# Side-chain swaps in a minibinder against an AraC family regulator

The binder covered a helical patch and its neighbouring loops on an AraC family transcriptional regulator from *Comamonas kerstersii*, along with the proline-rich tail of the target sequence. This surface offered arginines, small polar groups, exposed backbone and hydrophobic side chains.

Target sequence: MEAIACFIQENLEQAEMPLPVPGDRQRLIEARALLEQNYGQEWSLQSLARAVGLNEKRLQQGFQALYGCSVHACLTRIRLNAAVAMLKRGTSVTETAACCGFANLSHFSRMFRGHTGITPKQCALGISPRIVQQDAPPFLL

Starting binder, 81 residues in three helices: MSEELEKEILELFEKYDKIFDEIDKKYPGASDKEIAKPYDKASEKARKEFIEIYKRHMGEDQDDEKVTKIFIAWFKWYMGI

Structure prediction before any mutation:
Amino acid sequence: MEAIACFIQENLEQAEMPLPVPGDRQRLIEARALLEQNYGQEWSLQSLARAVGLNEKRLQQGFQALYGCSVHACLTRIRLNAAVAMLKRGTSVTETAACCGFANLSHFSRMFRGHTGITPKQCALGISPRIVQQDAPPFLL
Amino acid sequence: MSEELEKEILELFEKYDKIFDEIDKKYPGASDKEIAKPYDKASEKARKEFIEIYKRHMGEDQDDEKVTKIFIAWFKWYMGI
Repeated sequence: MEAIACFIQENLEQAEMPLPVPGDRQRLIEARALLEQNYGQEWSLQSLARAVGLNEKRLQQGFQALYGCSVHACLTRIRLNAAVAMLKRGTSVTETAACCGFANLSHFSRMFRGHTGITPKQCALGISPRIVQQDAPPFLL
Repeated sequence: MSEELEKEILELFEKYDKIFDEIDKKYPGASDKEIAKPYDKASEKARKEFIEIYKRHMGEDQDDEKVTKIFIAWFKWYMGI
């Protein structure tokens, strides 16, 4: 009784946003771990929720409360971090995008640049994000 | 190579860069499979417009397969892939 009341009061005082239900916290940690271990596969909000025994609404709200981002944004960030590591090890841009679960190369490039400040090609070449040099355009022959 | 052709090509790619921005805004929670479709459609339209621009400058007798390879090289360069 006291522990429950104290928990409720602490959540009301600290949270300007909903906090996850206590039982959901473990399932949300499992959901994050599934994304980290399987970022290359196709994930929907529905499939992840089913995998951890939550409904979609509780999963999405819980992710926002616990991790500060949507499920989709979290997955995208995980994929882009993996992509940086792969490109630095010499994996091609095309193979990296596919392995990280991106279905379109142009979309991958735009998300990657938003995340890192450089293009996938620049990252593969070891170019610093602070100084970006564009190669000459291809010949038009 | 023609400076006018290069300028038109870059303007085309800037146009499609804005189109991709609009796709991203329209589908903020889309799965990668879902967003790939409008991206693919936009890229195909860009390729067709590129071919028209290129042939206007270089001749209507240009081989579409050759021009498509040129488009791919320029598009990859522009997109950083």

All structures and binding changes here were computed, reflecting a model's judgement of each interface, and none was measured. In each round, a script swapped binder residues in the baseline, the best design up to that point.

At the start, the binder's first helix faced target R110, its second ran past target A103, N104 and H107, and its third met the tail around target P138.

## Round 1: D24Q/M79Y

D24Q/M79Y appeared detrimental to predicted binding and was dropped. In the binder's first helix, D24 had formed a salt bridge with target R110, whereas neutral Q24 hydrogen-bonded to target H107. Binder Y79 preserved methionine's contacts with target S106, S109 and R110. Binder D32 also traded its salt bridge with target R79 for hydrogen bonds. Weaker charge pairing may explain the loss, though neither swap was tested alone.

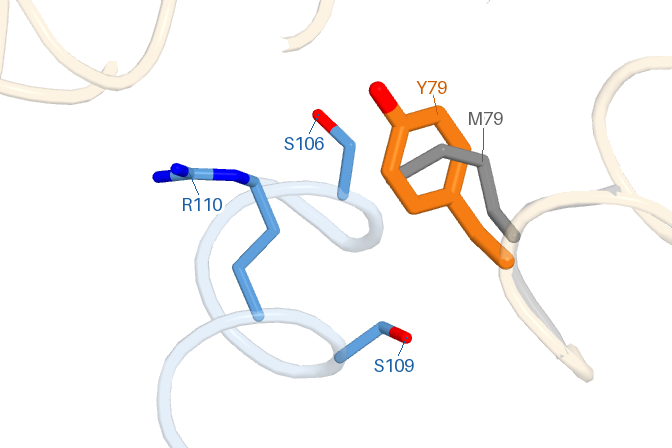
M79Y is shown beside target S106, S109 and R110, with the old side chain gray, the new one orange and target residues blue. The close-ups each come from a single predicted structure, whose polar contacts are dashed; the discussion ignores those that don't recur across predictions.

## Round 2: D17E/A73E

With D17E/A73E, the modelled complex was likely tighter, and this design became the baseline. In the binder's first helix, D17 had paired with target R110, while E17 reached target R113 as well. Glutamate's extra methylene plausibly let it span the arginines. In the third helix, binder E73 lay against target P138 just as alanine had. The added salt bridge was the more visible change, but the credit belonged to the pair.

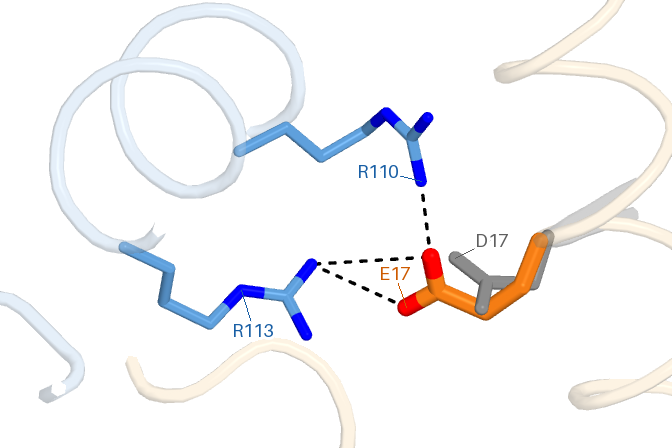
D17E is shown with target R110 and R113.

## Round 3: F20M/A36G

F20M/A36G gave what was predicted to be a poorer binder, so the baseline stayed. The ring of binder F20 had rested on target S106 and R110, but M20 met only R110. In the second helix, binder G36 lost alanine's contact with target A103 and merely grazed target N104. Both swaps reduced packing, and glycine tends to destabilize helices, so either could have been responsible.

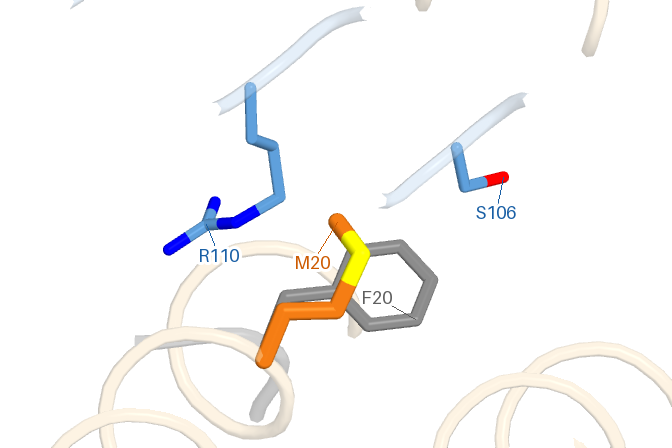
F20M is shown with target S106 and R110.

## Round 4: D32S/S43D

My read of the prediction for D32S/S43D was a probable gain in affinity, and both swaps joined the baseline. Near the start of the binder's second helix, D32 had paired with target R79 and touched target F102. S32 instead hydrogen-bonded to the backbone of target G101 and A103. Further along, binder S43 had lacked a steady partner, whereas D43 hydrogen-bonded to target N104 and S106.

A small hydroxyl can nestle against a loop's backbone, and a carboxylate readily accepts hydrogen bonds from amides and hydroxyls. Together these seemed to outweigh the lost salt bridge, perhaps helped by binder K33 settling against target E42 and binder W74 against target L140.

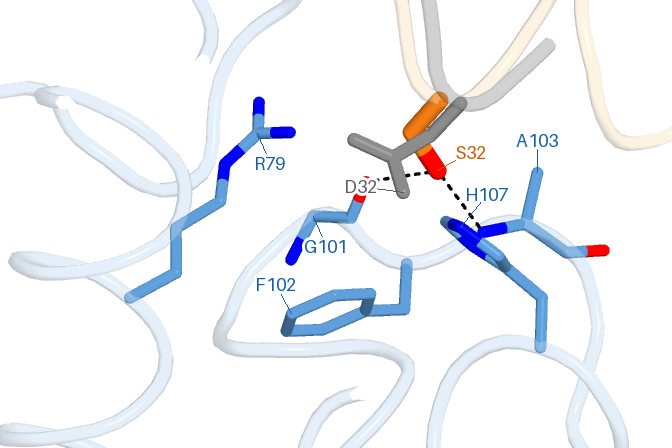
D32S is shown with target R79, G101, F102, A103 and H107.

## Round 5: K33H/F75S

Introducing K33H/F75S was predicted to leave binding intact, and the baseline was retained. Binder H33 kept lysine's packing against target E42, added a hydrogen bond to it and touched target A103. In the third helix, binder F75 had only brushed target S106, and S75 had no stable partner. The extra contacts brought no net benefit, suggesting that these positions were peripheral.

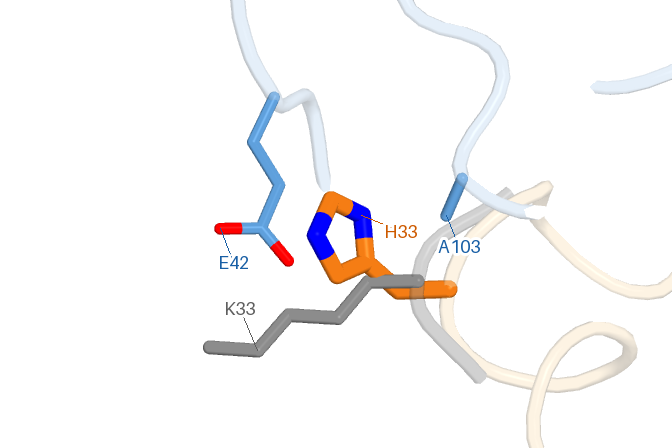
K33H is shown with target E42 and A103.

## Round 6: D24E/Y39K

D24E/Y39K left the binder's computed hold far looser and was discarded. The variant could not be placed reliably, so only the old contacts offered clues. Binder D24 had paired with target R110. Y39, in the binder's second helix, had spread across target N104, S106, H107 and R110, also hydrogen-bonding to that arginine. Lysine would remove this broad ring and bring positive charge near R110, a plausible cause, although the longer acid at 24 may also have fitted poorly.

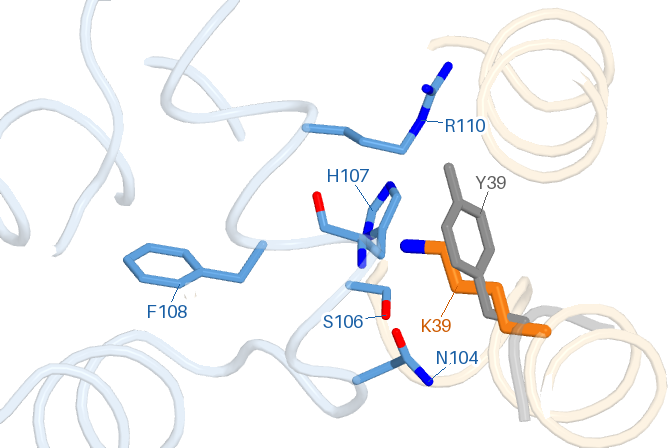
Y39K, laid onto the earlier design's pose, is shown with target N104, S106, H107 and R110.

## Round 7: S32T/K33M

S32T/K33M appeared inconsequential for predicted binding and was not adopted. Binder T32 kept serine's hydrogen bond to the backbone of target G101 and lost the one to A103, but hydrogen-bonded to target R79 and touched F102. Binder M33 lay against target E42 as lysine had. Either small hydroxyl residue seemed to serve at 32, and the positive charge at 33 looked dispensable.

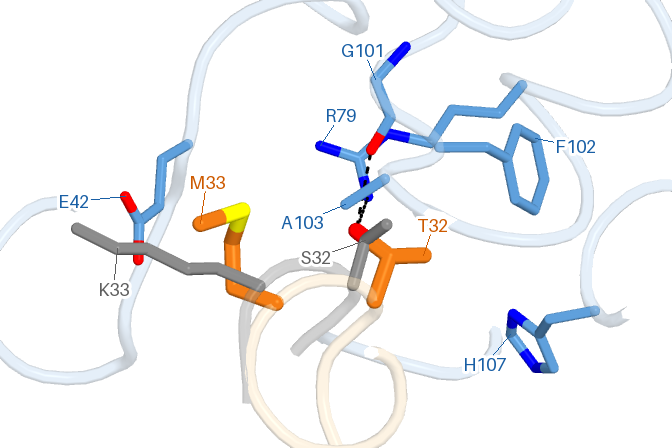
S32T and K33M are shown with target E42, R79, G101, F102 and A103.

## Round 8: D43Q/E73Q

With D43Q/E73Q, the modelled complex was likely looser, so the baseline stood. Binder Q43 still hydrogen-bonded to target N104 and S106, but binder Q73 no longer rested steadily on target P138, and binder F20 lost touch with S106. Both swaps removed a negative charge. A neutral amide generally makes weaker hydrogen bonds than a carboxylate, so keeping the same partners may have concealed a cost at 43.

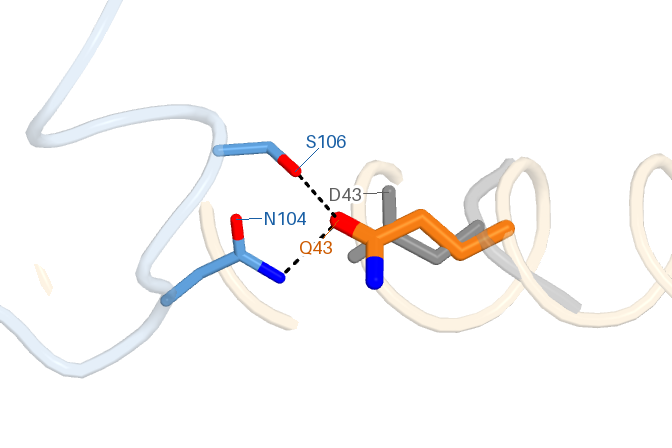
D43Q is shown with target N104 and S106.

## Round 9: I35V/G80A

I35V/G80A produced a far poorer binder in the prediction and was set aside. In the binder's second helix, V35 still touched target H107, as isoleucine had. In the binder's C-terminal loop, A80 retained glycine's backbone hydrogen bond with target K121 and added contact with target T119.

The losses lay elsewhere: binder E17, S32 and W77 parted from target R113, G101 and A136, respectively. A methyl group at 80 may have nudged the whole binder, but the local contacts did not explain so large a drop.

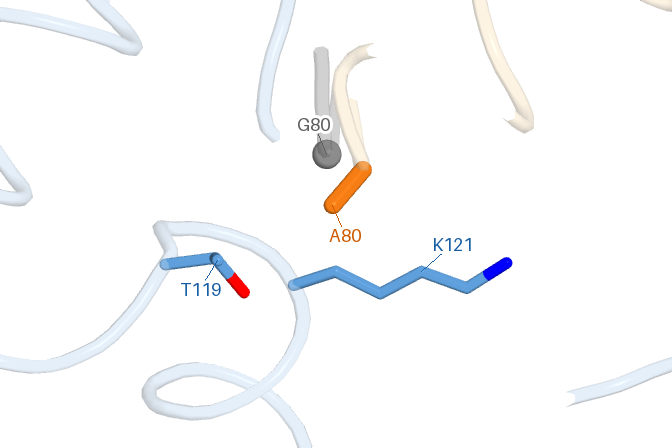
G80A is shown with target T119 and K121.

## Round 10: D24Y/F75V

I read the prediction for D24Y/F75V as a large loss in affinity, and the baseline was unchanged. No trustworthy binding arrangement emerged. Tyrosine at binder position 24 could not reproduce aspartate's salt bridge with target R110, and it needed much more room. Binder F75 had only skimmed target S106 and had been replaced without net cost in round 5, making D24Y the likelier cause.

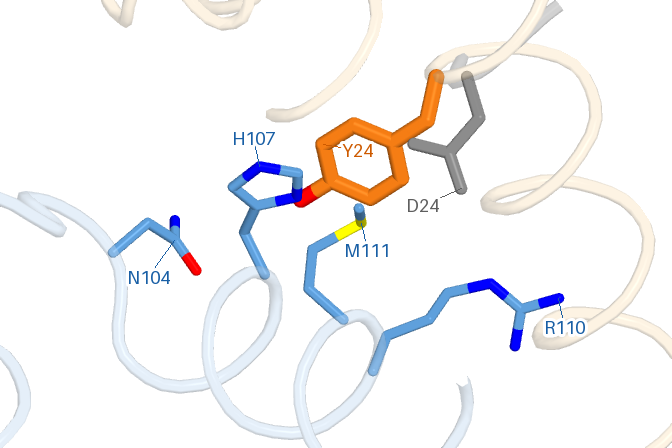
D24Y is shown with target N104, H107, R110 and M111.

## Round 11: A36Y/D40N

Introducing A36Y/D40N was predicted to lower binding, and neither swap was kept. In the binder's second helix, Y36 still touched target A103 and N40 still hydrogen-bonded to target N104. Farther away, binder M1 and W74 lost target L140, and binder W77 lost target A136. The larger ring may have shifted the binder, or the neutral amide may have held N104 less firmly.

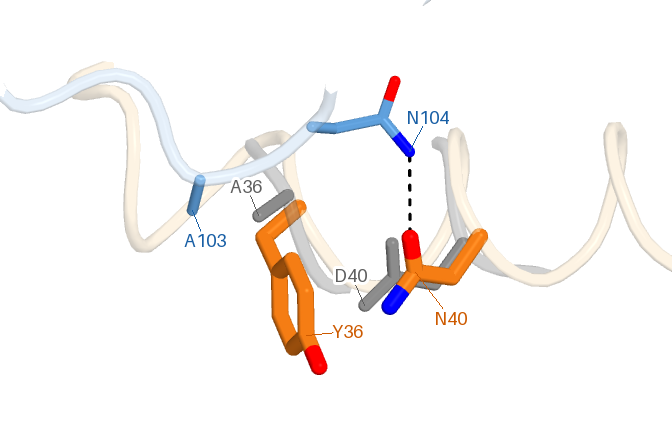
A36Y and D40N are shown with target A103 and N104.

## Round 12: W74S/G80M

W74S/G80M left the predicted hold much looser and was rejected. In the binder's third helix, W74 had covered target P137, P138 and L140, whereas S74 only hydrogen-bonded to the backbone of target F139. Binder M80 kept the backbone bond to target K121 and added packing and a backbone hydrogen bond with T119.

Binder L5 and E6 picked up tail contacts, suggesting a rearrangement there. Aromatic rings stack well on prolines, so losing tryptophan was plausibly costly, though replacing G80 was also suspect after round 9.

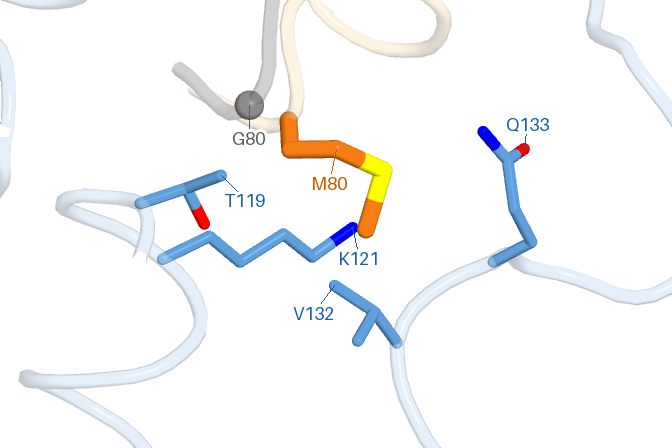
G80M is shown with target T119, K121, V132 and Q133.

## Round 13: E17R/W74R

E17R/W74R appeared severely detrimental to predicted binding, leaving the baseline in place. Binder E17 had paired with target R110 and R113, but R17 put a like charge beside R110. Binder R74 touched target F139 and L140 and hydrogen-bonded to the backbone of P138, yet lacked tryptophan's packing on the prolines. Repulsion and lost hydrophobic cover could both have contributed.

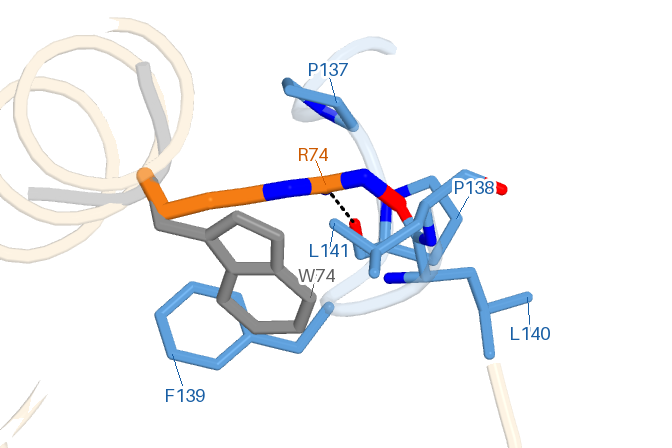
W74R is shown with target P137, P138, F139, L140 and L141.

## Round 14: M1P/A30S

With M1P/A30S, the modelled complex was likely no different in strength, and the baseline remained. At the binder's N-terminus, P1 gave up methionine's contact with target L140. In the loop before the second helix, binder S30 grazed target H72 as lightly as alanine had. Both positions seemed marginal, as chain ends and loop edges often are.

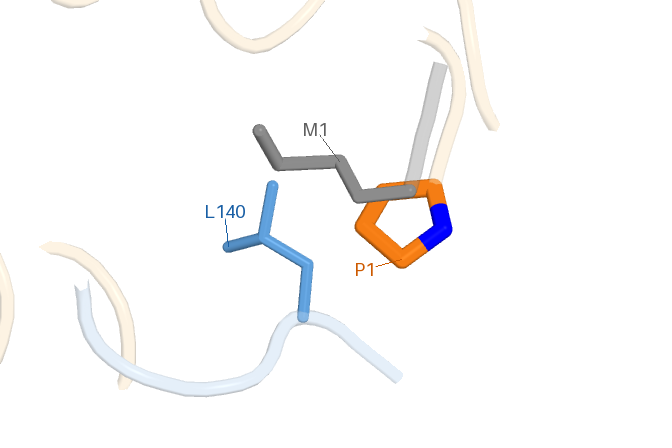
M1P is shown with target L140.

## Round 15: E6M/K33I

E6M/K33I gave a binder predicted to be on par with the baseline and was not carried forward. In the binder's first helix, E6 had scarcely reached target P137, while M6 packed against it. Binder I33 took over lysine's contact with target E42, and binder W74 gained target F139. This extra hydrophobic contact brought no evident reward.

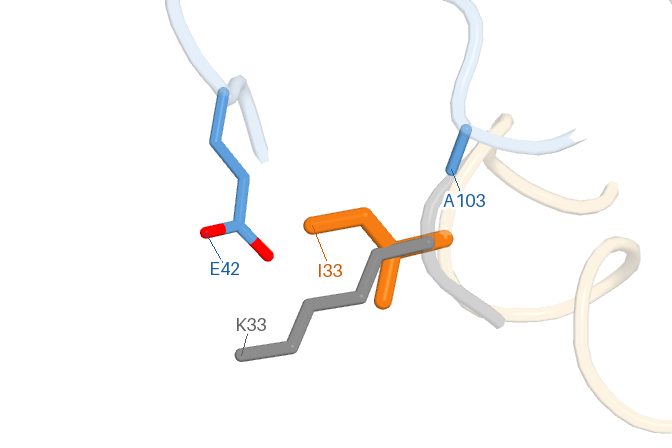
K33I is shown with target E42 and A103.

## Round 16: I9W/M79D

My read of the prediction for I9W/M79D was a steep fall in affinity, and the pair was dropped. In the binder's first helix, I9 had just brushed target L140, whereas W9 lay against target F139. At the end of the third helix, binder D79 kept the backbone bond to target S109 and gained another hydrogen bond there, plus a salt bridge with R113. However, it lost methionine's packing on target S106 and R110.

Binder E73 and W74 also came off target P138. The new polar bonds may not have repaid the lost packing, or the bulky W9 may have displaced the tail.

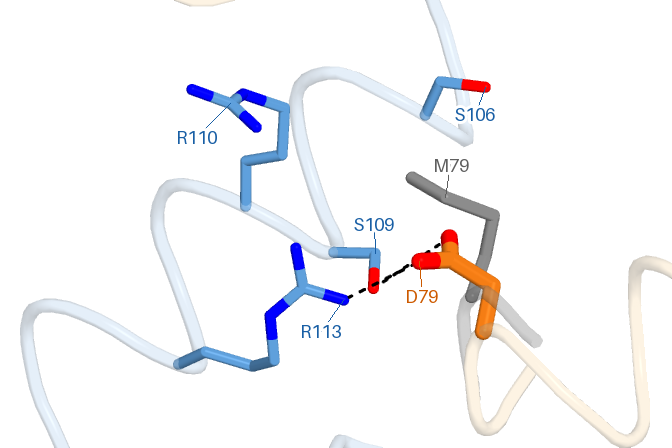
M79D is shown with target S106, S109, R110 and R113.

## Round 17: A36R/W74D

Introducing A36R/W74D was predicted to lower binding sharply, so the baseline held. Binder R36 still touched target A103. Binder D74 packed on target F139 and hydrogen-bonded to its backbone, abandoning tryptophan's contacts with P137, P138 and L140. As with serine and arginine at 74, the lost proline packing offered a likely explanation, though crowding at 36 could have added to it.

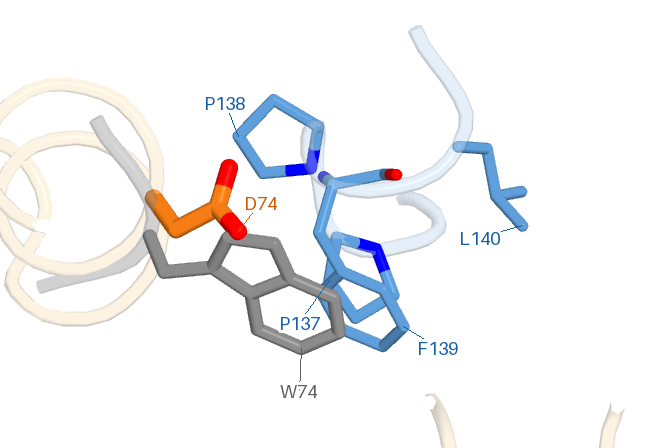
W74D is shown with target P137, P138, F139 and L140.

## Round 18: D24Q/S31H

D24Q/S31H left the computed hold far looser and was not kept. The variant had no dependable position on the target. Binder D24 had paired with target R110, while binder S31, in the loop, had made only glancing contact with target H72. Every replacement of D24 had accompanied a loss, even glutamate, suggesting that both charge and length mattered. The drop exceeded that with D24Q in round 1, so H31 or the different baseline may have contributed.

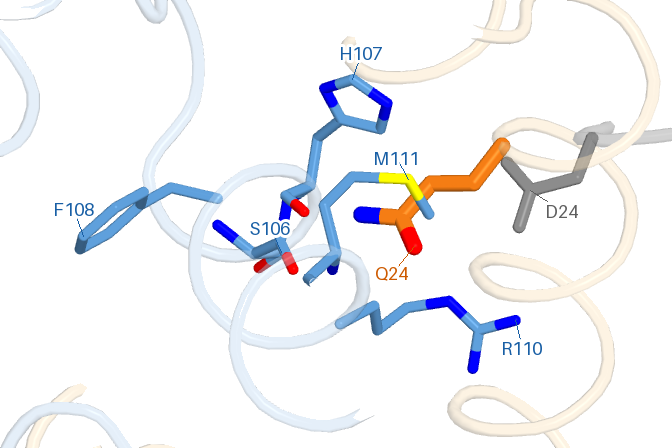
D24Q, laid onto the earlier design's pose, is shown with target S106, H107, R110 and M111.

## Round 19: E17K/D40Y

E17K/D40Y appeared highly detrimental to predicted binding and was discarded. Here too, the binder's placement was uncertain. Lysine at binder position 17 would face target R110 and R113 with a like charge, where glutamate had formed salt bridges. Tyrosine at binder position 40 would put a bulky ring where aspartate had hydrogen-bonded to target N104. Either could have disrupted the interface.

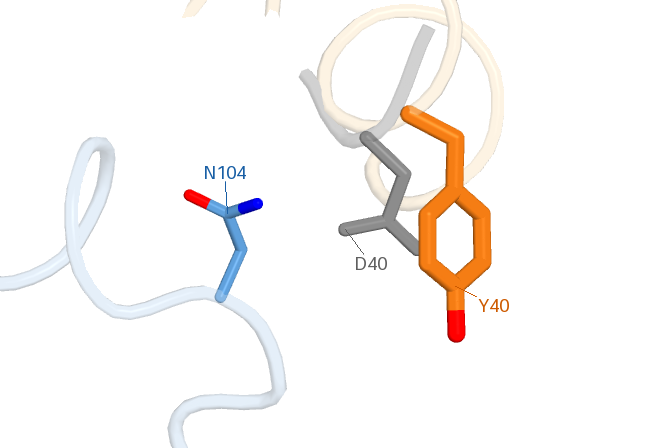
D40Y, laid onto the earlier design's pose, is shown with target N104.

## What this target wants from a binder

The best design came from round 4 and carried D17E/D32S/S43D/A73E. Its predicted binding was far better than that of the start, and its interface was modelled with confidence.

Final binder: MSEELEKEILELFEKYEKIFDEIDKKYPGASSKEIAKPYDKADEKARKEFIEIYKRHMGEDQDDEKVTKIFIEWFKWYMGI

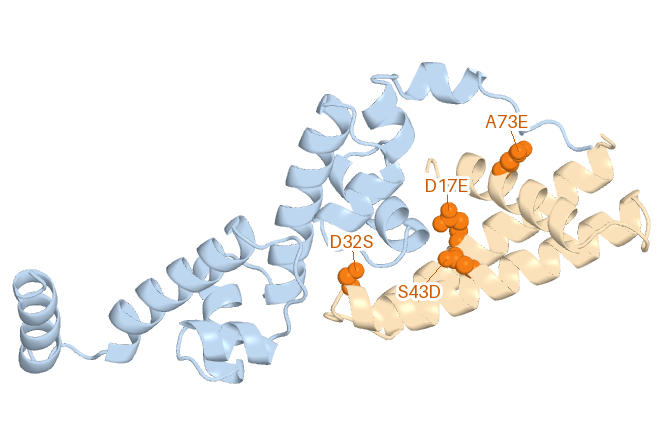
The whole final complex is shown with the target pale blue, the binder pale orange and the side chains that differ from the start as orange spheres.

Because swaps came in pairs, preferences at single positions remained inferences. Around target R110 and R113, the predictions favored binder acids: glutamate at 17 and aspartate at 24, alongside the untested D21. They also favored keeping binder F20, Y39 and M79 packed against target S106 and R110.

Along target G101 to S106, the predictions favored compact side chains on the binder: serine or threonine at 32, alanine at 36, and aspartate at 40 and 43. At the target's proline-rich tail, they favored binder W74, accompanied by E73 and the untested W77, and beside target K121 they favored glycine at 80. Binder positions 1, 6, 30 and 33 seemed tolerant, as did 75 when changed to serine.

The predictions argued against positive charge facing the target's arginines, bulk at binder positions 24, 36, 40 and 80, and trading the packing of Y39, W74 or M79 for polar or charged side chains.